Side-chain edits in a minibinder designed against a CopZ zinc-binding domain

A site built mostly of β-strands and adjoining loops poses a mixed chemical problem: a binder must cover aromatic and aliphatic side chains while accommodating backbone polar groups, threonine hydroxyls and scattered charges. The site examined here belonged to a CopZ zinc-binding domain-containing protein from Kiritimatiellales. All structures and binding outcomes were computed, and none was measured.

Target sequence: MKTEPFKICTTCSKHWETLEDFLADPELELSGYQVYFEDLKGGLFYFTHLHENCFTTLAIPVKAFTGLSNRPMLASRSDKPVCCPDLCVRKNELDPCPVECECIWVREIMQIIRDRKIQA

Starting binder sequence: QPPRYRFSESLYREVEKVLKSGDPTRFDLPLPKGMSRDLHLRAARVVAEVIRRGGTIEEVRRRLRELEAEQ

The predicted pose of the binder on its target:
């Protein structure tokens, strides 16, 4: 896995060799997040490849982005906090979560990705 | 008004190849001509869920037909 390209699009065969190549591509848009509460690193970030001859949504595991952050990364979420706004179960919710919970680190990685896309 | 977005048989064939792996990251969902990006993302989530759970191609077809009907 780590000795292979970061991602290859199965529709257009575009290769992104590294995480940095992937994040720097202006035709990739973070478009969604699918939580897997039993295995947070196994959740999916959805990126849409907006290239004219592709227009494909890529499913990439959260684990592929953990190198972007130094926050402690819990493996799962055991309990929903009382004040949970349920952002992680919403289809297109990419905004930061105001509640500290066992999955907050994933939501923060999303913000890091979004910030990198703006700067790129 | 007739549906403008339909998932192709080639998509179902590609999904079927991946289903036994249980790995939703092995399938990327192309956007059919004319489909909204919202419907596209919802479909991608359905496909990924069924793949991870080890579901069947029949379930994928049913779930995606339900999405098509929402148009």
């Amino acid at each position: 896995m780590k000795t292979e390209p970061f991602k290859i699009c199965t529709t257009c065969s575009k290769h992104w060799e590294t995480l940095e190549d992937f994040l720097a591509d202006p035709e990739l848009e973070l478009s969604g997040y699918q939580v897997y509460f039993e295995d947070l690193k196994g959740g999916l970030f959805y990126f849409t490849h907006l290239h004219e001859n592709c227009f494909t949504t890529l499913a990439i595991p959260v684990k592929a982005f953990t190198g972007l952050s130094n926050r402690p990364m819990l493996a799962s979420r055991s309990d929903k906090p009382v004040c949970c706004p349920d952002l992680c179960v919403r289809k297109n919710e990419l905004d930061p979560c105001p509640v500290e919970c066992e999955c907050i680190w994933v939501r923060e990685i999303m913000q890091i990705i979004r910030d990198r896309k703006i700067q790129a | 008004q007739p549906p403008r977005y339909r998932f192709s048989e080639s998509l179902y064939r590609e999904v079927e190849k991946v289903l036994k792996s249980g790995d939703p990251t092995r399938f990327d969902l192309p956007l059919p001509k004319g489909m909204s990006r919202d419907l596209h993302l919802r479909a991608a989530r359905v496909v990924a869920e069924v793949i991870r759970r080890g579901g069947t191609i029949e379930e994928v077809r049913r779930r995606l037909r339900e999405l098509e009907a929402e148009q």

The 71-residue binder met the target through a loop and its second helix. Each variant was made from, and compared with, the incumbent, meaning the best design up to that point. Edited positions always belong to the binder.

The binder with Leu31Lys was predicted to outbind the starting design by a wide margin. Both residues at this loop position lay against target Phe55 and shared a backbone hydrogen bond with it. Elsewhere, binder Leu41 reached target Asn92, while hydrogen bonds to target Asn92 and Lys91 disappeared. These changes did not explain so large a gain. The variant became the incumbent.

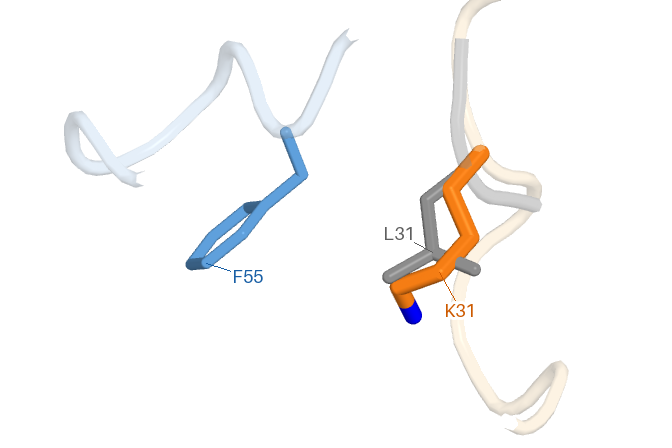
Leu31Lys beside target Phe55, with the old side chain gray, the new one orange and target residues blue. Here and below, any dashes link polar atoms that lie close in one sampled model; the text counts only contacts that most of the models share.

Taken together, His40Leu, Ala48Arg and Glu49Arg in the second helix were a large predicted loss for binding. Leucine gave up the histidine's hydrogen bond to target Thr57 and most of its packing. Arg48 reached target Leu44, Tyr46, Ala59 and the Thr57 backbone, while position 49 still only grazed target Gln34. Losing a polar partner for Thr57 may have outweighed the added contacts, although no edit was isolated.

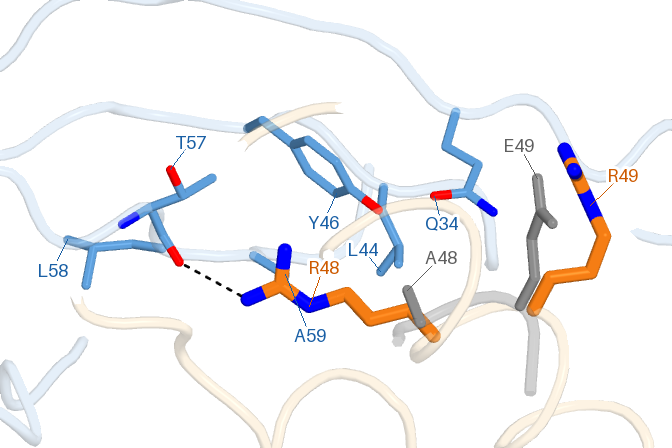
Ala48Arg and Glu49Arg with target Gln34, Leu44, Tyr46, Thr57 and Ala59.

For the Glu14Arg variant, the modelled interface bound about as well as the incumbent's. This first-helix position went from no steady contact to brushing target Thr10 and Thr11, apparently too peripheral for charge reversal to matter. The edit was not kept.

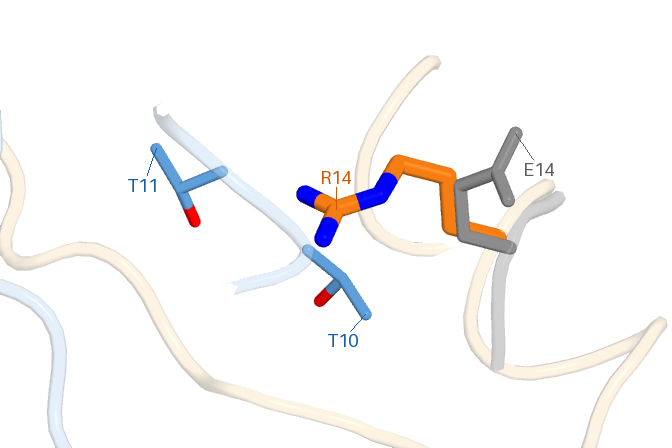
Glu14Arg with target Thr10 and Thr11.

The His40Gln and Arg45Met variant was predicted to engage the target more strongly than the incumbent did. Glutamine preserved the hydrogen bond to target Thr57 and added one to the Phe55 backbone, although binder Lys31 lost its own bond there. Methionine surrendered the arginine's bond to the target Tyr33 backbone but spread across Gly32, Tyr33, Gln34, Tyr46 and Lys91, with its backbone bonding to Gln34. A flexible, uncharged chain plausibly suited this shallow patch beside a lysine. Both edits were carried forward, their separate contributions unknown.

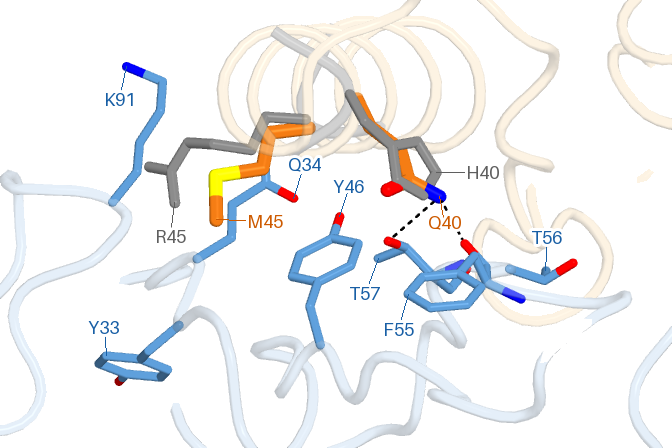
Arg45Met and His40Gln with target Tyr33, Gln34, Tyr46, Phe55, Thr57 and Lys91.

For the variant with Gln40Thr, Met45Leu and Arg52Ala, predicted binding deteriorated sharply. Threonine no longer hydrogen-bonded to target Phe55 or Thr57, and leucine retained only Tyr46 and Lys91. Farther along the second helix, alanine still met target Tyr36 but lacked the arginine's bond to the Gly42 backbone. Each replacement was shorter, so lost reach was a likely common cause.

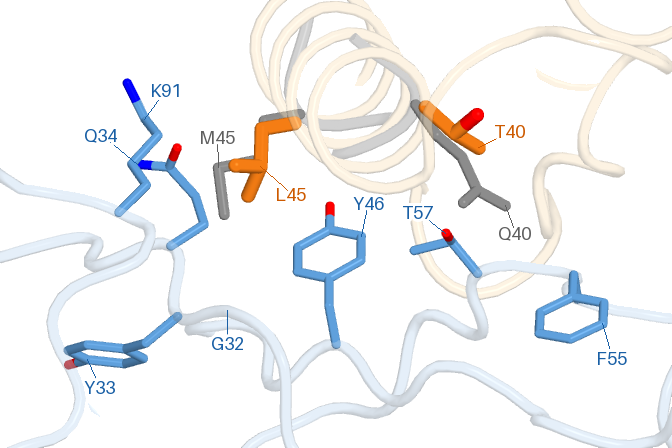
Met45Leu and Gln40Thr with target Gly32, Tyr33, Gln34, Tyr46, Phe55, Thr57 and Lys91.

The binder with Lys33Pro roughly matched the incumbent in predicted binding. Neither residue made steady contact with the target, and the loop appeared to tolerate proline here. The incumbent stood.

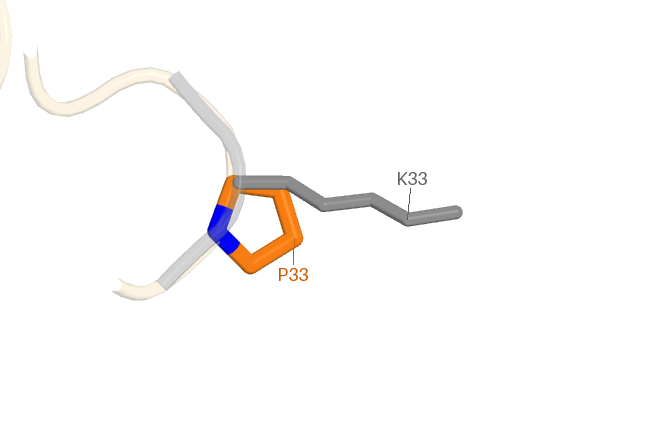
Lys33Pro, with no target residue near enough to be drawn.

The combination of Leu41Phe, Ala48Ser and Arg52Ile was a large loss for binding in the model. Phenylalanine kept the leucine's contacts with target Gly32, Tyr46 and Asn92 and added Ser31, and serine hydrogen-bonded to Tyr46. However, isoleucine lost the bond to target Gly42, and binder Gln40, Ala44 and Met45 each shed some packing. The aromatic ring may have crowded its neighbours, but its share of the loss was unresolved.

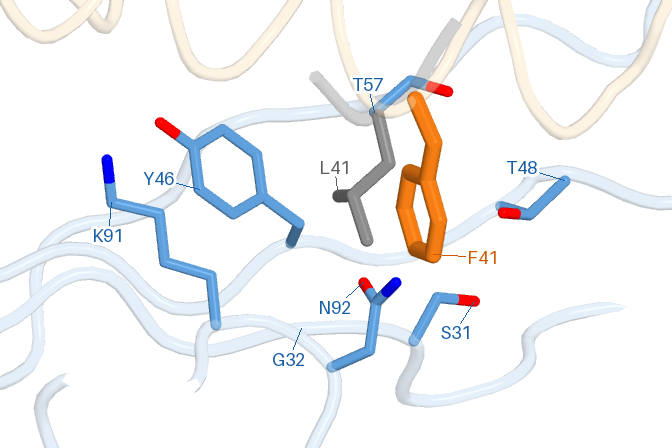
Leu41Phe with target Ser31, Gly32, Tyr46 and Asn92.

For the variant with Phe27Gln, Leu41Met and Ala48Gln, the interface was predicted to bind much worse. Loop position 27 remained marginal, grazing target Ala59. Met41 traded target Gly32 and Asn92 for Ser31 and Thr57. Gln48 settled against target Leu44 and Tyr46, while binder Pro24 lost Leu44, suggesting that the larger residue displaced an existing contact.

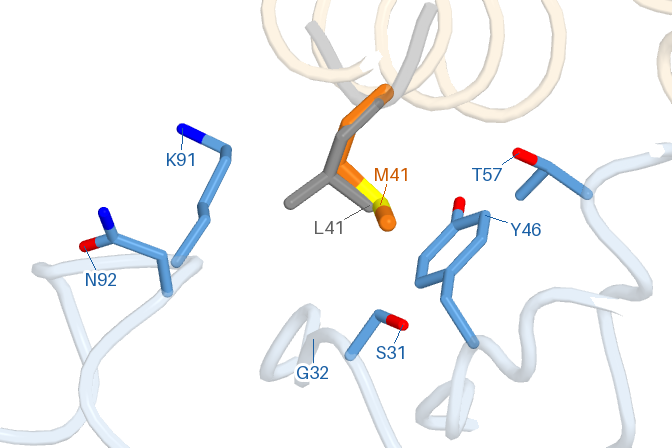
Leu41Met with target Ser31, Gly32, Tyr46, Thr57 and Asn92.

The Asp28Ser, Arg37Ile and Arg52Leu variant engaged the modelled target far less strongly than the incumbent did. Ser28 in the loop bonded to target Thr10 and Thr11 but forfeited the salt bridge with Lys7. Ile37 in the second helix exchanged the salt bridge with target Glu29 for contact with Phe55, and Leu52 lost the Gly42 bond. The binder shifted, breaking the backbone pairing of its Leu29 with target Thr57. The charged residues had probably helped hold it in register.

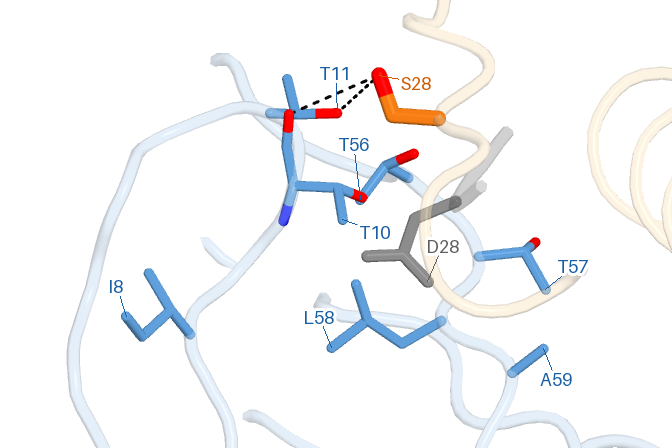
Asp28Ser with target Thr10, Thr11, Leu58 and Ala59.

For the Arg37Lys and Leu41Val variant, computed binding declined. Lysine preserved the salt bridge with target Glu29 but lost contact with Thr48. Valine withdrew from target Gly32 and Tyr46, and binder Arg42 came close to the like-charged target Lys91. Thinner packing and charge repulsion could both have contributed.

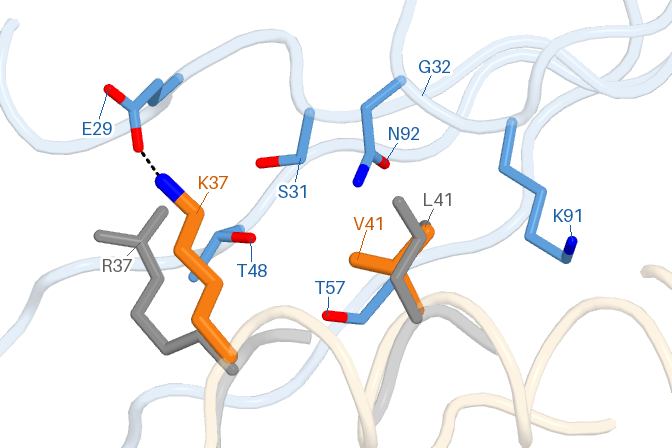
Leu41Val and Arg37Lys with target Glu29, Gly32, Thr48, Lys91 and Asn92.

The binder with Met45Val and Arg52Glu underperformed the incumbent in the prediction. Valine, like leucine earlier, held target Tyr46 and Lys91 but missed the stretch from Gly32 to Gln34. Glutamate stayed against target Tyr36, but a carboxylate cannot donate a hydrogen bond to the Gly42 carbonyl, and that link was lost.

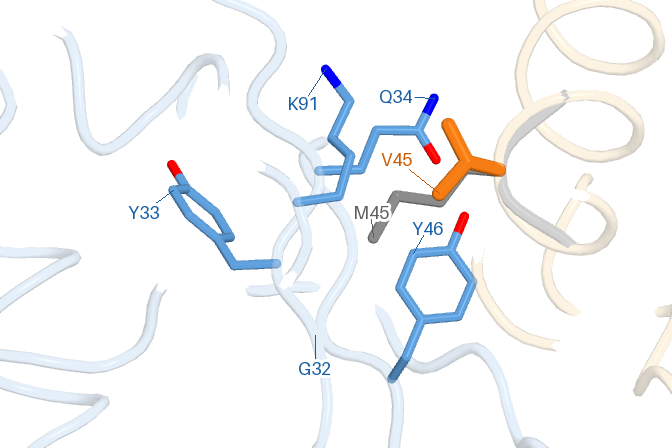
Met45Val with target Gly32, Tyr33, Gln34, Tyr46 and Lys91.

Together, Ser10Ala and Glu49Asp made little predicted difference to binding. Position 10 in the first helix stayed clear of the target, and position 49 skimmed target Gln34 with either acid. Neither edit was retained.

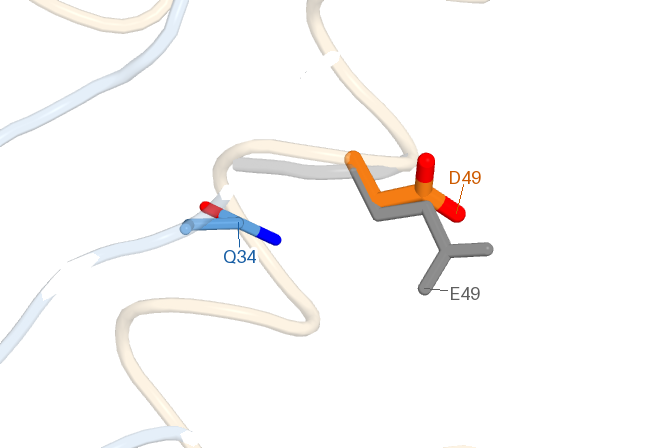
Glu49Asp with target Gln34.

For the Gln40Phe and Leu41Met variant, the computed interface bound worse. Phenylalanine covered target Thr56 and Thr57 but could not reproduce the glutamine's hydrogen bonds, and methionine again lost Asn92. In the binder loop, Asp28 lost its salt bridge with target Lys7, and Leu29 its pairing with Thr57. Nonpolar bulk seemed a poor substitute for these polar links.

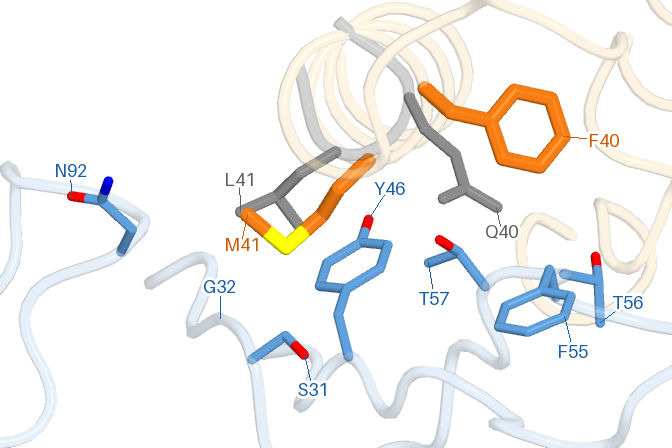
Leu41Met and Gln40Phe with target Ser31, Tyr46, Phe55, Thr56, Thr57 and Asn92.

The variant with Glu49Asp alone was expected to engage the target about as strongly as the incumbent did. Aspartate made only glancing contact with target Gln34 and Tyr36, again suggesting a position at the rim of the interface. It was not adopted.

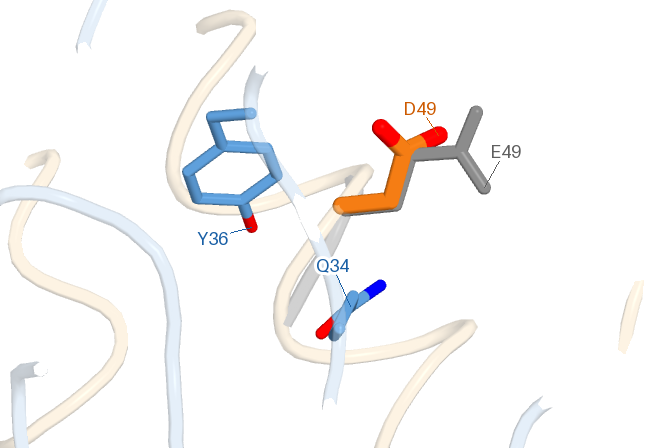
Glu49Asp with target Gln34 and Tyr36.

For the Leu29Ile and Pro30Leu variant, modelled binding fell steeply. Ile29 kept the backbone pairing with target Thr57. Leu30, like the proline, lightly touched target Thr11 and Thr56, and it also brushed Cys54 and Phe55. The contacts did not account for the loss, though proline's rigidity may have helped shape the loop.

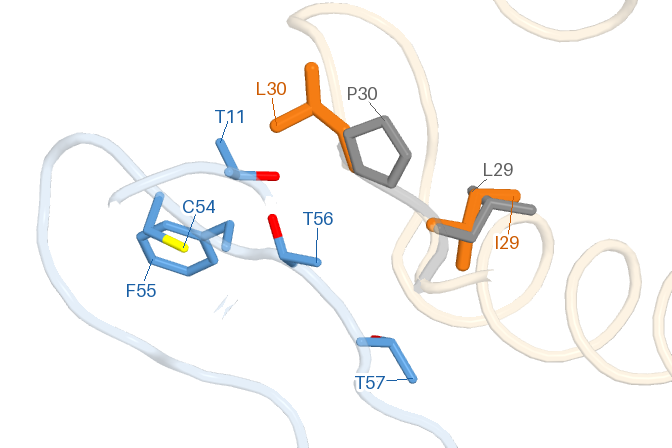
Leu29Ile and Pro30Leu with target Thr11, Cys54, Phe55, Thr56 and Thr57.

The binder with Arg52Met was predicted to underperform the incumbent. Methionine kept the contact with target Tyr36 but not the hydrogen bond to the Gly42 backbone. This lone edit supported the inference that the arginine's polar tip mattered, as every replacement at this position had lost the same bond.

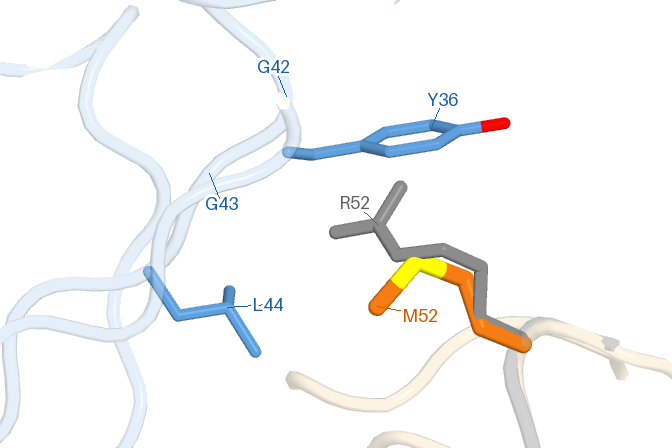
Arg52Met with target Tyr36, Gly42, Gly43 and Leu44.

The set of Thr25Ser, Leu29Ile and Ala44Ile was a predicted gain for binding. Each position kept its target partner: Pro61 for Ser25 in the loop, the Thr57 backbone for Ile29, and Tyr46 for Ile44 in the second helix. Binder Met45 lost contact with target Tyr33. Isoleucine may have covered the Tyr46 ring better than alanine, but the contacts did not establish a cause. All three edits were kept, and the presence of Leu29Ile here cast suspicion on Pro30Leu in the earlier pair.

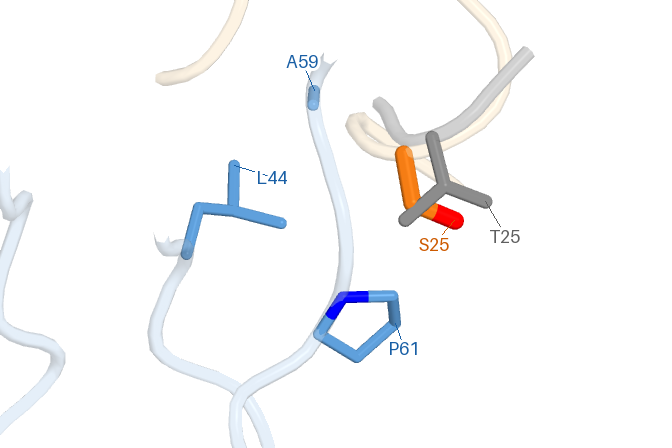
Thr25Ser with target Leu44, Ala59 and Pro61.

This last variant was the best overall, carrying Thr25Ser, Leu29Ile, Leu31Lys, His40Gln, Ala44Ile and Arg45Met. Its interface was modelled with confidence, and its predicted binding far exceeded that of the starting design.

Final binder sequence: QPPRYRFSESLYREVEKVLKSGDPSRFDIPKPKGMSRDLQLRAIMVVAEVIRRGGTIEEVRRRLRELEAEQ

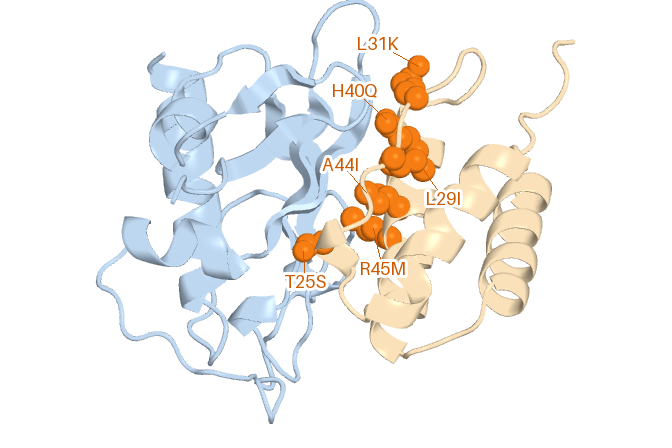
The final complex, with the target pale blue, the binder pale orange and side chains that differ from the start as orange spheres.

The predictions favored a nonpolar core around target Tyr46, formed by binder Leu41, Ile44 and a long, flexible Met45. Around it they favored specific polar partners: binder Asp28 for target Lys7, Arg37 for Glu29, Gln40 for Thr57 and the Phe55 backbone, and Arg52 for the Gly42 backbone. In the binder loop, they favored backbone pairing between residue 29 and target Thr57, proline at 30 and lysine rather than leucine at 31. Binder positions 10, 14, 33 and 49 appeared tolerant of the edits tried.

The predictions disfavored replacing Arg52, removing the salt bridges or the hydrogen bonding at 40, placing shorter branched residues at 45, exchanging Leu41 and enlarging Ala48. Of these cautions, only the one about Arg52 rested on an isolated edit, and the others were inferred from combinations.